# Tuning a nanobody against a DUF3892 domain-containing protein

The target was a DUF3892 domain-containing protein from Bacillota, possibly a single domain of the full protein.

Target sequence: MKVKVLITFTDAEAKKIRHEGEIIDLSEERFAEIKSINENLIEETEDTTEYPNHIGGGVYQLSNGEKVRGKDEALKAEEALKQTAGDPPNNENE

Starting nanobody sequence: QVKLEESGGGSVQAGGSLRLSCAASGHIDDIAYAGWFRQVPGKEREGVARIRTRSGTTWYADSVRDRFTISQDNAKNTVYLQMNSLKLEDTAIYYCTLELRLGPSPHLYLTVWGQGTQVTVSS

Predicted complex (target, then binder):
């Protein structure tokens, strides 16, 4: 389902940063799970925009509003927006 | 509510060192992680270092491993990045991040970003 991010958060299960204003795909199960933890993080949306979004002249808009020339460059840049920093070892109760 | 203030950036010759600081203020509740990202203008942002604030365990990007050290002072709500043996490729805007726990859940964190500090390495 299509979901709009209302507040920037890290989804540790997906290992992704979800930036405010992004449109993302979630399963109905994951949506309900996130809503149960904090209802203000996300909302269902009718916006079906896929990112990177070609806006003309070989220019693509990323999910954070930035614009990038070239399809391959835009795909790499969009993926990088979602990347967390690496995960430090979890020795016990984290 | 939470505000991050980076400091310690600037210009340095290759092979030199800098120490970045990130002071957190405001309503600071239950920090799970602190970290640093960097971005060269016109390129993708990348993770540099991250620390679990409770255990003190760390992660580093391969490009900075053994040269950079993340550390924390929980009494001051401050996170540091010691950058040694700096290279031209380390020139970037460096961003501090904090990740705050959302209740008892280990799966979601509120993520706060600093405004960034410029580090410039010259030959």
């Amino acid at each position: 389902m299509k979901v709009k991010v209302l507040i920037t958060f890290t989804d540790a299960e997906a290992k992704k940063i979800r930036h405010e204003g992004e449109i993302i795909d979630l399963s109905e199960e994951r949506f309900a799970e996130i809503k149960s933890i904090n209802e203000n993080l996300i909302e269902e949306t009718e916006d079906t925009t896929e990112y990177p979004n070609h806006i003309g002249g070989g220019v693509y808009q990323l999910s954070n509003g930035e614009k990038v020339r070239g399809k391959d460059e835009a795909l790499k840049a969009e993926e990088a927006l979602k990347q967390t920093a690496g995960d430090p070892p979890n020795n016990e109760n984290e | 509510q939470v505000k991050l203030e980076e400091s310690g950036g600037g210009s340095v010759q290759a092979g030199g060192s800098l120490r970045l600081s990130c002071a957190a203020s405001g309503h600071i509740d239950d920090i799970a992680y602190a970290g640093w990202f960097r971005q060269v203008p016109g390129k993708e942002r990348e993770g540099v270092a991250r620390i679990r604030t409770r255990s003190g365990t760390t992660w580093y990007a391969d490009s900075v491993r053994d040269r950079f050290t993340i550390s924390q002072d929980n009494a001051k709500n401050t996170v540091y990045l010691q950058m040694n043996s700096l290279k031209l490729e380390d020139t970037a805007i460096y961003y501090c991040t904090l990740e705050l726990r959302l209740g008892p859940s280990p799966h979601l964190y509120l993520t706060v970003w600093g405004q960034g500090t410029q580090v410039t390495v010259s030959s």

The site centred on the target's strand and flanking loop residues from Ile7 to Glu13, with Ile17, Leu41 and the helical Ile34 and Ile37 nearby. A second patch lay in its proline-rich tail, around Pro88. Nanobody residues are numbered sequentially along the chain. All structures and binding effects here were computed, and none was measured.

In the starting model, the binder's CDR3 ran alongside the strand, its His107, Tyr109 and Thr111 making backbone hydrogen bonds to the target's Ala12, Thr10 and Thr8, respectively. CDR1 and CDR2 met the tail. Each round was built on, and compared with, the best design so far, called the parent sequence.

## Round 1: Position 33

Changing tyrosine 33 to asparagine in CDR1 made the design rank far worse. The tyrosine had rested against the target's Pro88, and with asparagine no reliable pose emerged. Aromatic rings stack well on proline, so the small amide probably removed a support that the starting arrangement needed.

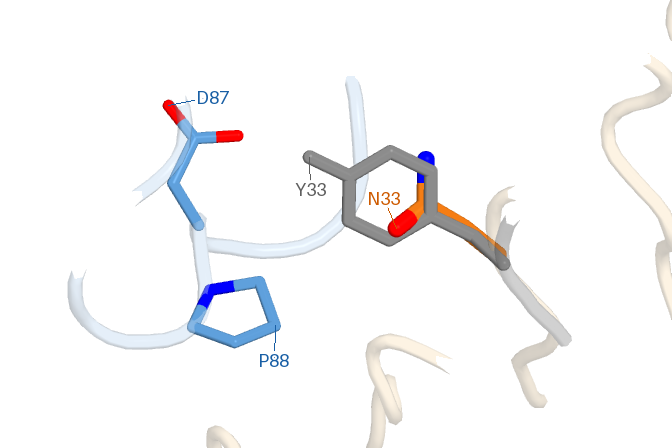
Tyrosine 33 to asparagine near the target's Asp87 and Pro88, with the old side chain gray, the new one orange and target residues blue. Only one of the repeated predictions is pictured each time, with dashes for its possible hydrogen bonds; a bond that most other predictions lack is treated as absent in the text.

## Round 2: Position 58

With threonine 58 changed to serine in CDR2, the design ranked about the same. Both residues only grazed the target's Pro88 and Pro89, so the missing methyl group apparently mattered little. The binder's Phe37 lost its contact with the target's Thr84 at no evident cost. Threonine was retained.

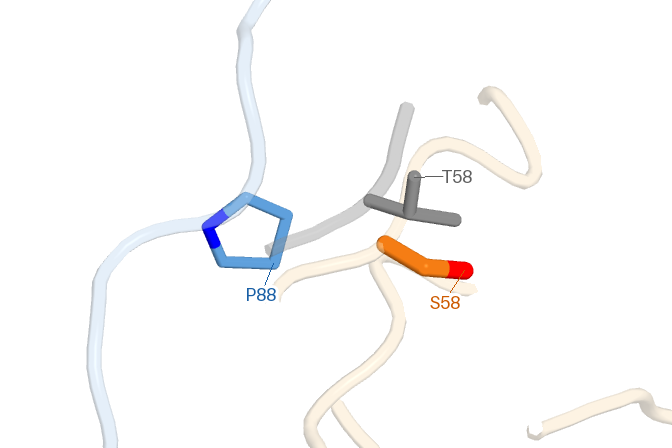
Threonine 58 to serine beside the target's Pro88.

## Round 3: Position 111

The change of threonine 111 to phenylalanine in CDR3 ranked better. Threonine had touched the target's Phe9 and hydrogen-bonded to Thr10. Phenylalanine gave up the bonds to Thr10, kept the backbone bond to Thr8, and lay against Thr8, Phe9 and Ile17. Covering this largely hydrophobic patch plausibly outweighed the lost polar contacts.

The pose also shifted. The binder's Pro106 reached the target's Ala12 and Glu13, and its Leu110 met Ile7, while its Tyr33 and Phe37 lost packing on the tail. This design became the parent sequence.

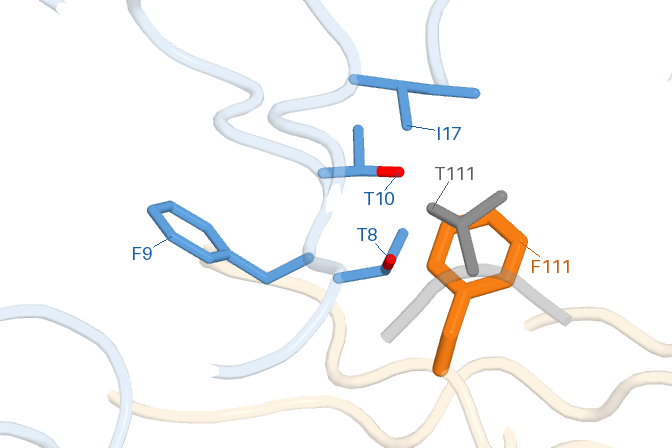
Threonine 111 to phenylalanine among the target's Thr8, Phe9, Thr10 and Ile17.

## Round 4: Positions 109 and 110

Two CDR3 changes, tyrosine 109 to phenylalanine and leucine 110 to lysine, together ranked far worse. Tyr109 had paired with the target's Thr10, and Leu110 had leaned on its Ile7. The variant could not be placed with confidence. A charge beside isoleucine is a plausible cause, but the loss of the tyrosine hydroxyl may also have counted.

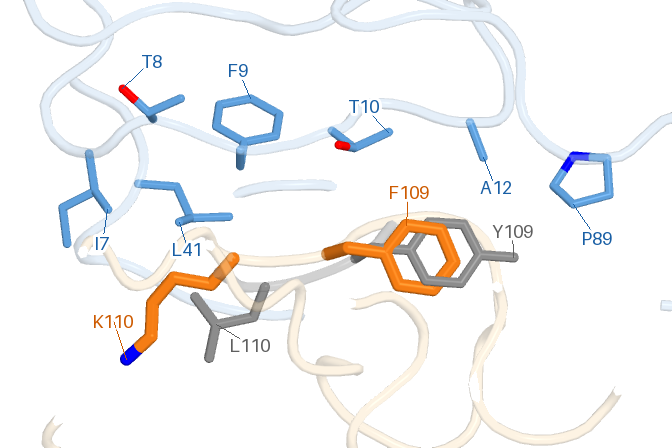
Tyrosine 109 to phenylalanine and leucine 110 to lysine, near the target's Ile7, Thr10 and Ala12.

## Round 5: Positions 105 and 111

Pairing serine 105 to asparagine with phenylalanine 111 to isoleucine, both in CDR3, gave a far worse ranking. Ser105 had only brushed the target's Glu94, whereas Phe111 had covered Thr8, Phe9 and Ile17. A shorter, branched isoleucine might fit that patch poorly, though with two changes and no dependable pose the cause stayed open.

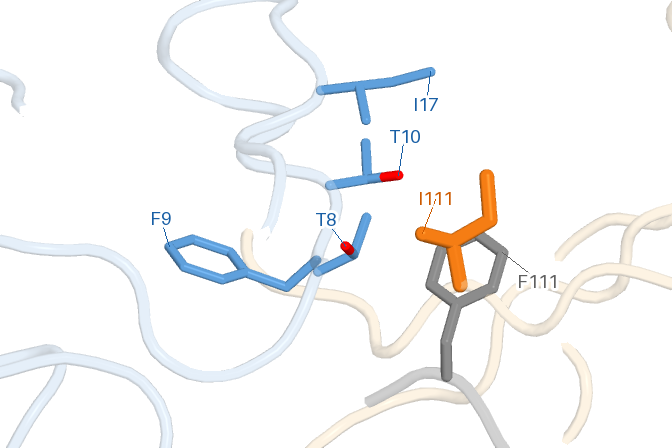
Phenylalanine 111 to isoleucine by the target's Thr8, Phe9, Thr10 and Ile17.

## Round 6: Positions 50 and 107

Arginine 50 to tyrosine in CDR2, made with histidine 107 to lysine in CDR3, ranked far worse. In the parent sequence, Arg50 had only skimmed the target's Pro88 and Pro89, and His107 had made a backbone bond to its Ala12. No convincing complex was predicted. Lysine could in principle make the same backbone bond, so the old contacts did not explain the drop.

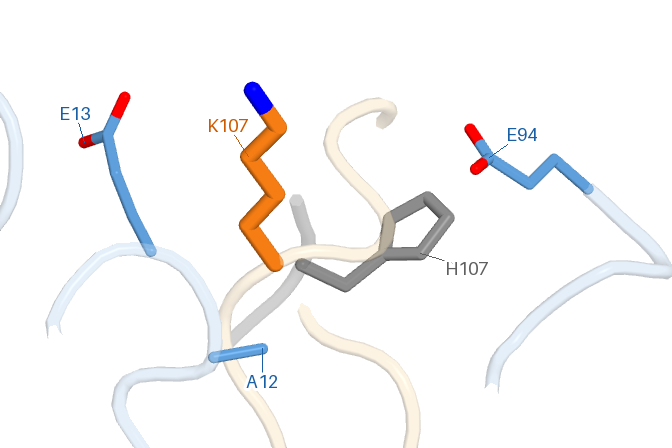
Histidine 107 to lysine near the target's Ala12, Glu13 and Glu94.

## Round 7: Positions 102 and 107

When leucine 102 to phenylalanine accompanied histidine 107 to lysine in CDR3, the design ranked far worse. Leu102 had lightly touched the target's Ile37, Asn38 and Leu41, and the new ring settled on Ile37. Lys107 kept the bond to Ala12, formed salt bridges with the target's Glu13 and Glu33, and also contacted Arg30 and Ile37.

Elsewhere, the binder's Pro106, Leu108 and Leu110 lost their respective contacts with Ala12, Asp11 and Ile7, although its Tyr109 gained one with Ala12. The new salt bridges may have come at the expense of a close fit along the strand.

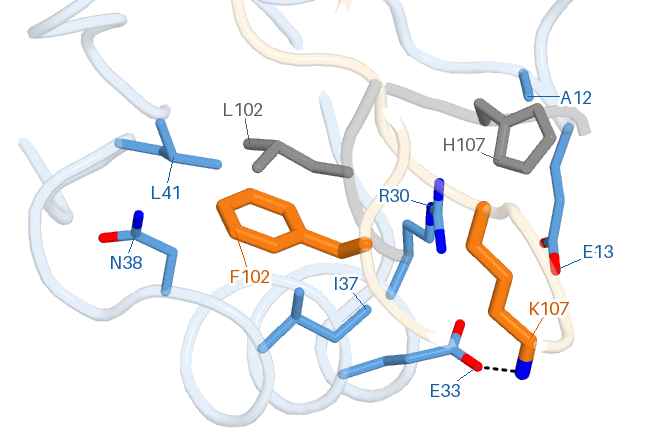
Histidine 107 to lysine and leucine 102 to phenylalanine, with the target's Glu13, Arg30, Glu33 and Ile37.

## Round 8: Positions 50 and 110

The variant carrying arginine 50 to lysine and leucine 110 to arginine ranked far worse. Lys50 lay against the target's Pro88 and hydrogen-bonded to the backbone of Pro89, and Arg110 still reached Ile7. More contacts appeared elsewhere than were lost, so they did not account for the result. One possibility is that a charged group was costly beside the hydrophobic Ile7.

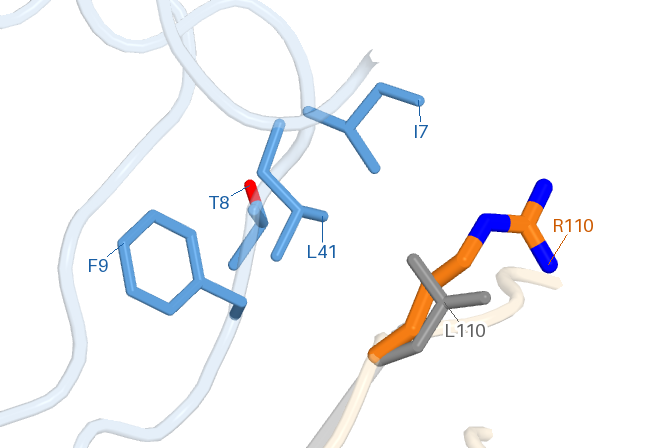
Leucine 110 to arginine near the target's Ile7, Thr8, Phe9 and Leu41.

## Round 9: Position 111

On its own, phenylalanine 111 to asparagine ranked worse. Asparagine preserved the backbone bond and the packing with the target's Thr8 and Phe9, and added a hydrogen bond to Thr10, but fell short of Ile17. The pose shifted, recovering some starting contacts with the tail and losing those of the binder's Pro106 and Leu110. A polar bond again seemed a poor substitute for hydrophobic reach.

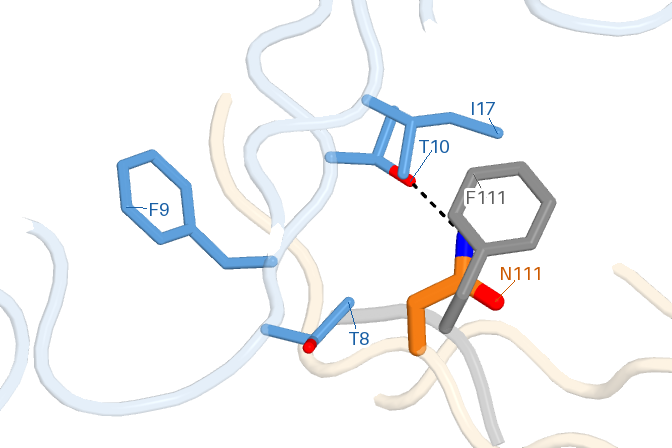
Phenylalanine 111 to asparagine by the target's Thr8, Phe9, Thr10 and Ile17, with the old binder laid onto the new pose.

## Round 10: Positions 50 and 54

Combining arginine 50 to glutamine and arginine 54 to tyrosine in CDR2 left the design ranking far worse. Gln50 sat against the target's Pro88, and position 54 made no lasting contact before or after. The small differences in contacts offered no clear explanation. Removing two positive charges may have reduced the predicted attraction to the acidic tail.

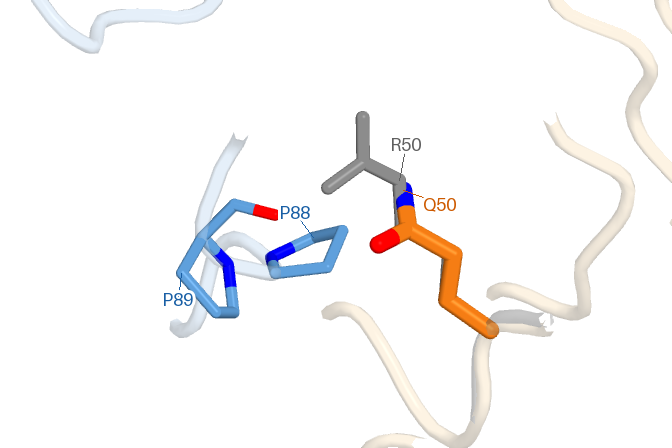
Arginine 50 to glutamine beside the target's Pro88 and Pro89, with the old binder laid onto the new pose.

## Round 11: Positions 110 and 111

Leucine 110 to serine plus phenylalanine 111 to tyrosine ranked far worse. The original pair had covered the target's Ile7, Thr8, Phe9 and Ile17, and the variant had no trustworthy pose. Serine removed hydrophobic surface, while tyrosine added a hydroxyl near a nonpolar patch. Either could have been responsible.

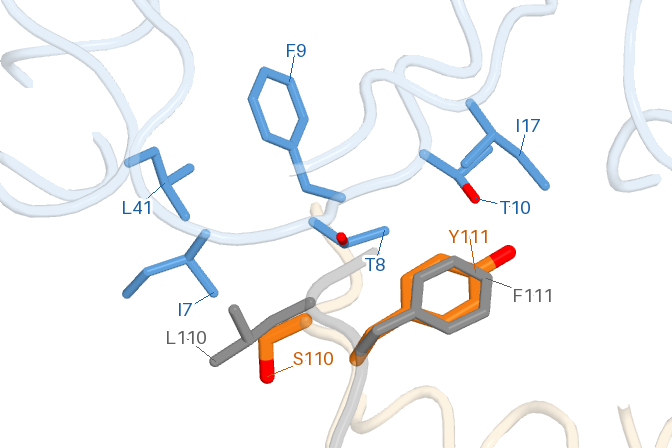
Leucine 110 to serine and phenylalanine 111 to tyrosine, laid onto the earlier pose near the target's Ile7, Phe9 and Ile17.

## Round 12: Positions 50 and 107

Changing arginine 50 to aspartate and histidine 107 to arginine produced a far worse ranking. The parent's light contact with the target's tail prolines and its backbone bond to Ala12 could not be followed, because the new pose was too uncertain. Aspartate might have repelled the acidic tail, or arginine disturbed the strand pairing, but the two were not separated.

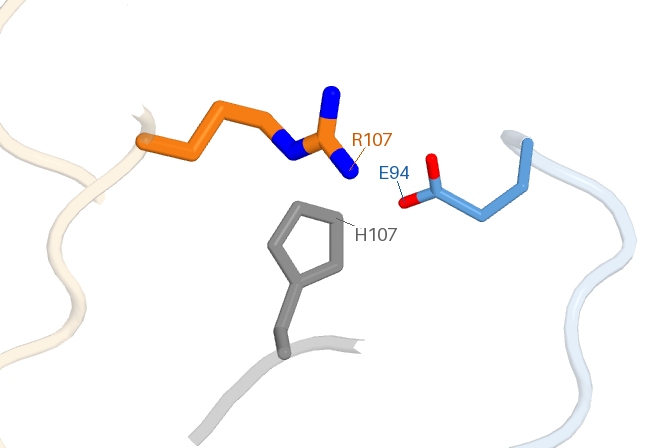
Histidine 107 to arginine, laid onto the earlier pose, with the target's Glu94.

## Round 13: Position 111

The single change of phenylalanine 111 to valine ranked worse. Valine held the backbone bond and touched the target's Thr8, Phe9 and Thr10, but missed Ile17. The pose moved, and the binder's Pro106 left Ala12 and Glu13. Valine is hydrophobic and suits strands, so insufficient length was the likelier problem.

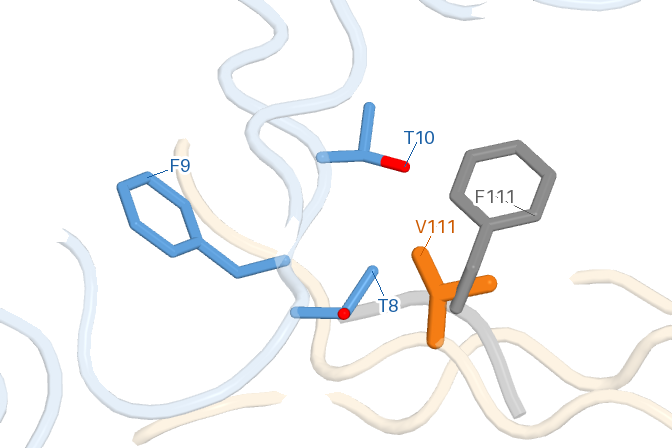
Phenylalanine 111 to valine by the target's Thr8, Phe9 and Thr10, with the old binder laid onto the new pose.

## Round 14: Positions 33 and 52

With tyrosine 33 to tryptophan in CDR1 and arginine 52 to histidine in CDR2, the design ranked worse. Both old residues had made only glancing contact with the tail. Trp33 now rested on the target's Pro89, and His52 hydrogen-bonded to its Glu94. These gains did not explain the decline, which might reflect the loss of arginine's charge near the tail's glutamates.

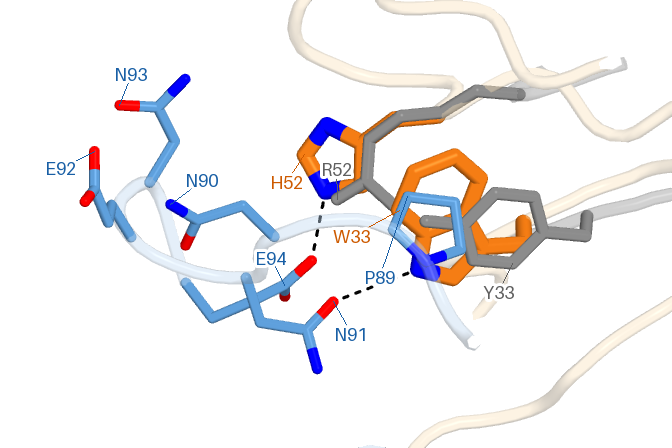
Tyrosine 33 to tryptophan and arginine 52 to histidine along the target's tail from Pro89 to Glu94.

## Round 15: Position 111

Phenylalanine 111 to methionine ranked about level with the parent sequence. Methionine kept the backbone bond to the target's Thr8 and reached both Phe9 and Ile17. The pose shifted and the binder's Pro106 lost its contacts, as with valine and asparagine, yet the ranking held. This suggested that reaching Ile17 mattered more than aromaticity. Phenylalanine stayed.

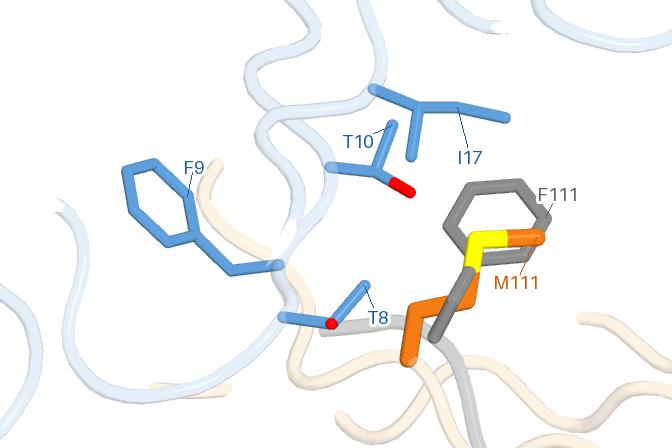
Phenylalanine 111 to methionine by the target's Phe9 and Ile17, with the old binder laid onto the new pose.

## Round 16: Positions 105 and 106

Together, serine 105 to asparagine and proline 106 to threonine in CDR3 ranked better. Asn105 made no persistent contact, while Thr106 lay against the target's Ile37 in place of proline's contacts with Ala12 and Glu13. The binder's His107 picked up Glu13, its Leu102 met Leu41, and its Gly47 formed a backbone bond with Gly86.

Replacing the rigid proline may have let the loop settle against the helix, although neither change was tested alone. Both were carried forward in the new parent sequence.

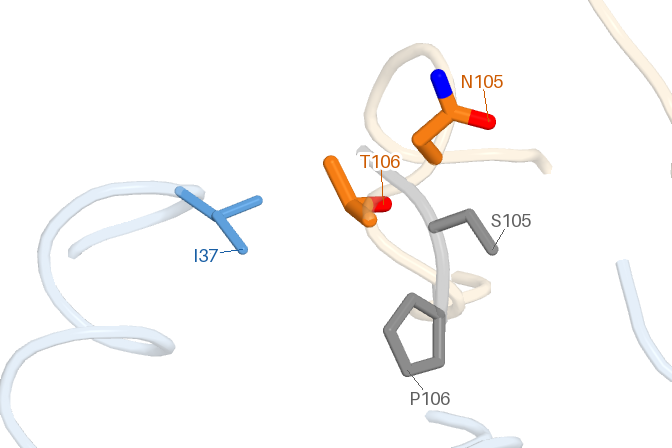
Serine 105 to asparagine and proline 106 to threonine near the target's Ile37, with the old binder laid onto the new pose.

## Round 17: Positions 110 and 111

The combination of leucine 110 to phenylalanine and phenylalanine 111 to tyrosine ranked far worse. The parent residues had fitted against the target's Ile7, Thr8, Phe9 and Ile17, and no credible pose was found for their replacements. Both variants containing Tyr111 fared badly, which cast suspicion on the hydroxyl, but both had also lost Leu110.

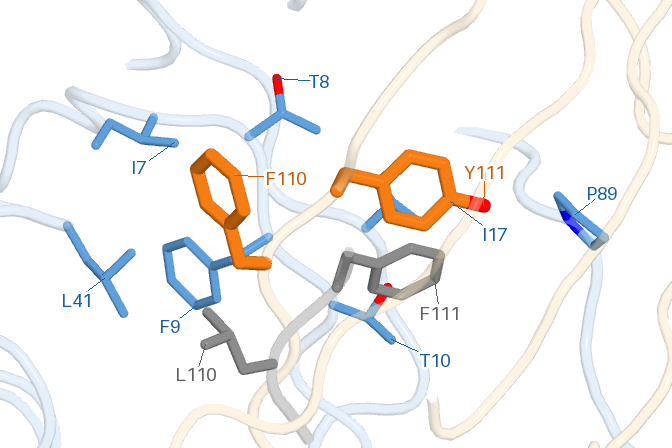
Leucine 110 to phenylalanine and phenylalanine 111 to tyrosine near the target's Ile7, Phe9 and Ile17.

## The final design

The best design came from round 16 and combined threonine 111 to phenylalanine, serine 105 to asparagine and proline 106 to threonine. It ranked far better than the start, and its interface was predicted with moderate confidence.

Final sequence: QVKLEESGGGSVQAGGSLRLSCAASGHIDDIAYAGWFRQVPGKEREGVARIRTRSGTTWYADSVRDRFTISQDNAKNTVYLQMNSLKLEDTAIYYCTLELRLGPNTHLYLFVWGQGTQVTVSS

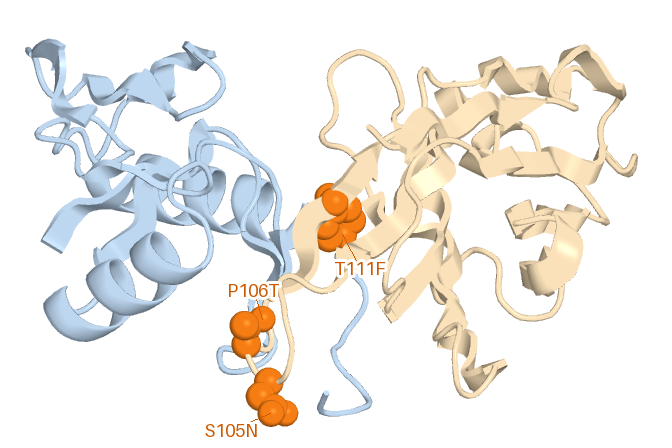
The whole final complex, with the target pale blue, the binder pale orange and side chains that differ from the start as orange spheres.

## What this target wants from a binder

The predictions favored a CDR3 paired with the target's strand through the backbones of binder residues 107, 109 and 111. Position 111 did best with a long hydrophobic side chain, phenylalanine or methionine, spanning the target's Phe9 and Ile17. The binder's Leu110 covered Ile7, and its Leu108, never varied, sat among Phe9, Asp11, Ile34 and Ile37. Its Asn105 and Thr106 were favored as a pair, with threonine against the helix.

In the final model, the binder's Phe37 and Trp59 met the tail's prolines, Arg50 hydrogen-bonded to the target's Pro89 and Asn90, and Arg52 formed salt bridges with its Glu92 and Glu94.

The predictions disfavored short side chains at binder position 111 and, in the starting pose, asparagine at 33. Every variant replacing the binder's Arg50, His107 or Leu110 ranked far worse, though always alongside a second change. The safest reading is to keep those residues and to avoid trading the fit along the strand for extra salt bridges.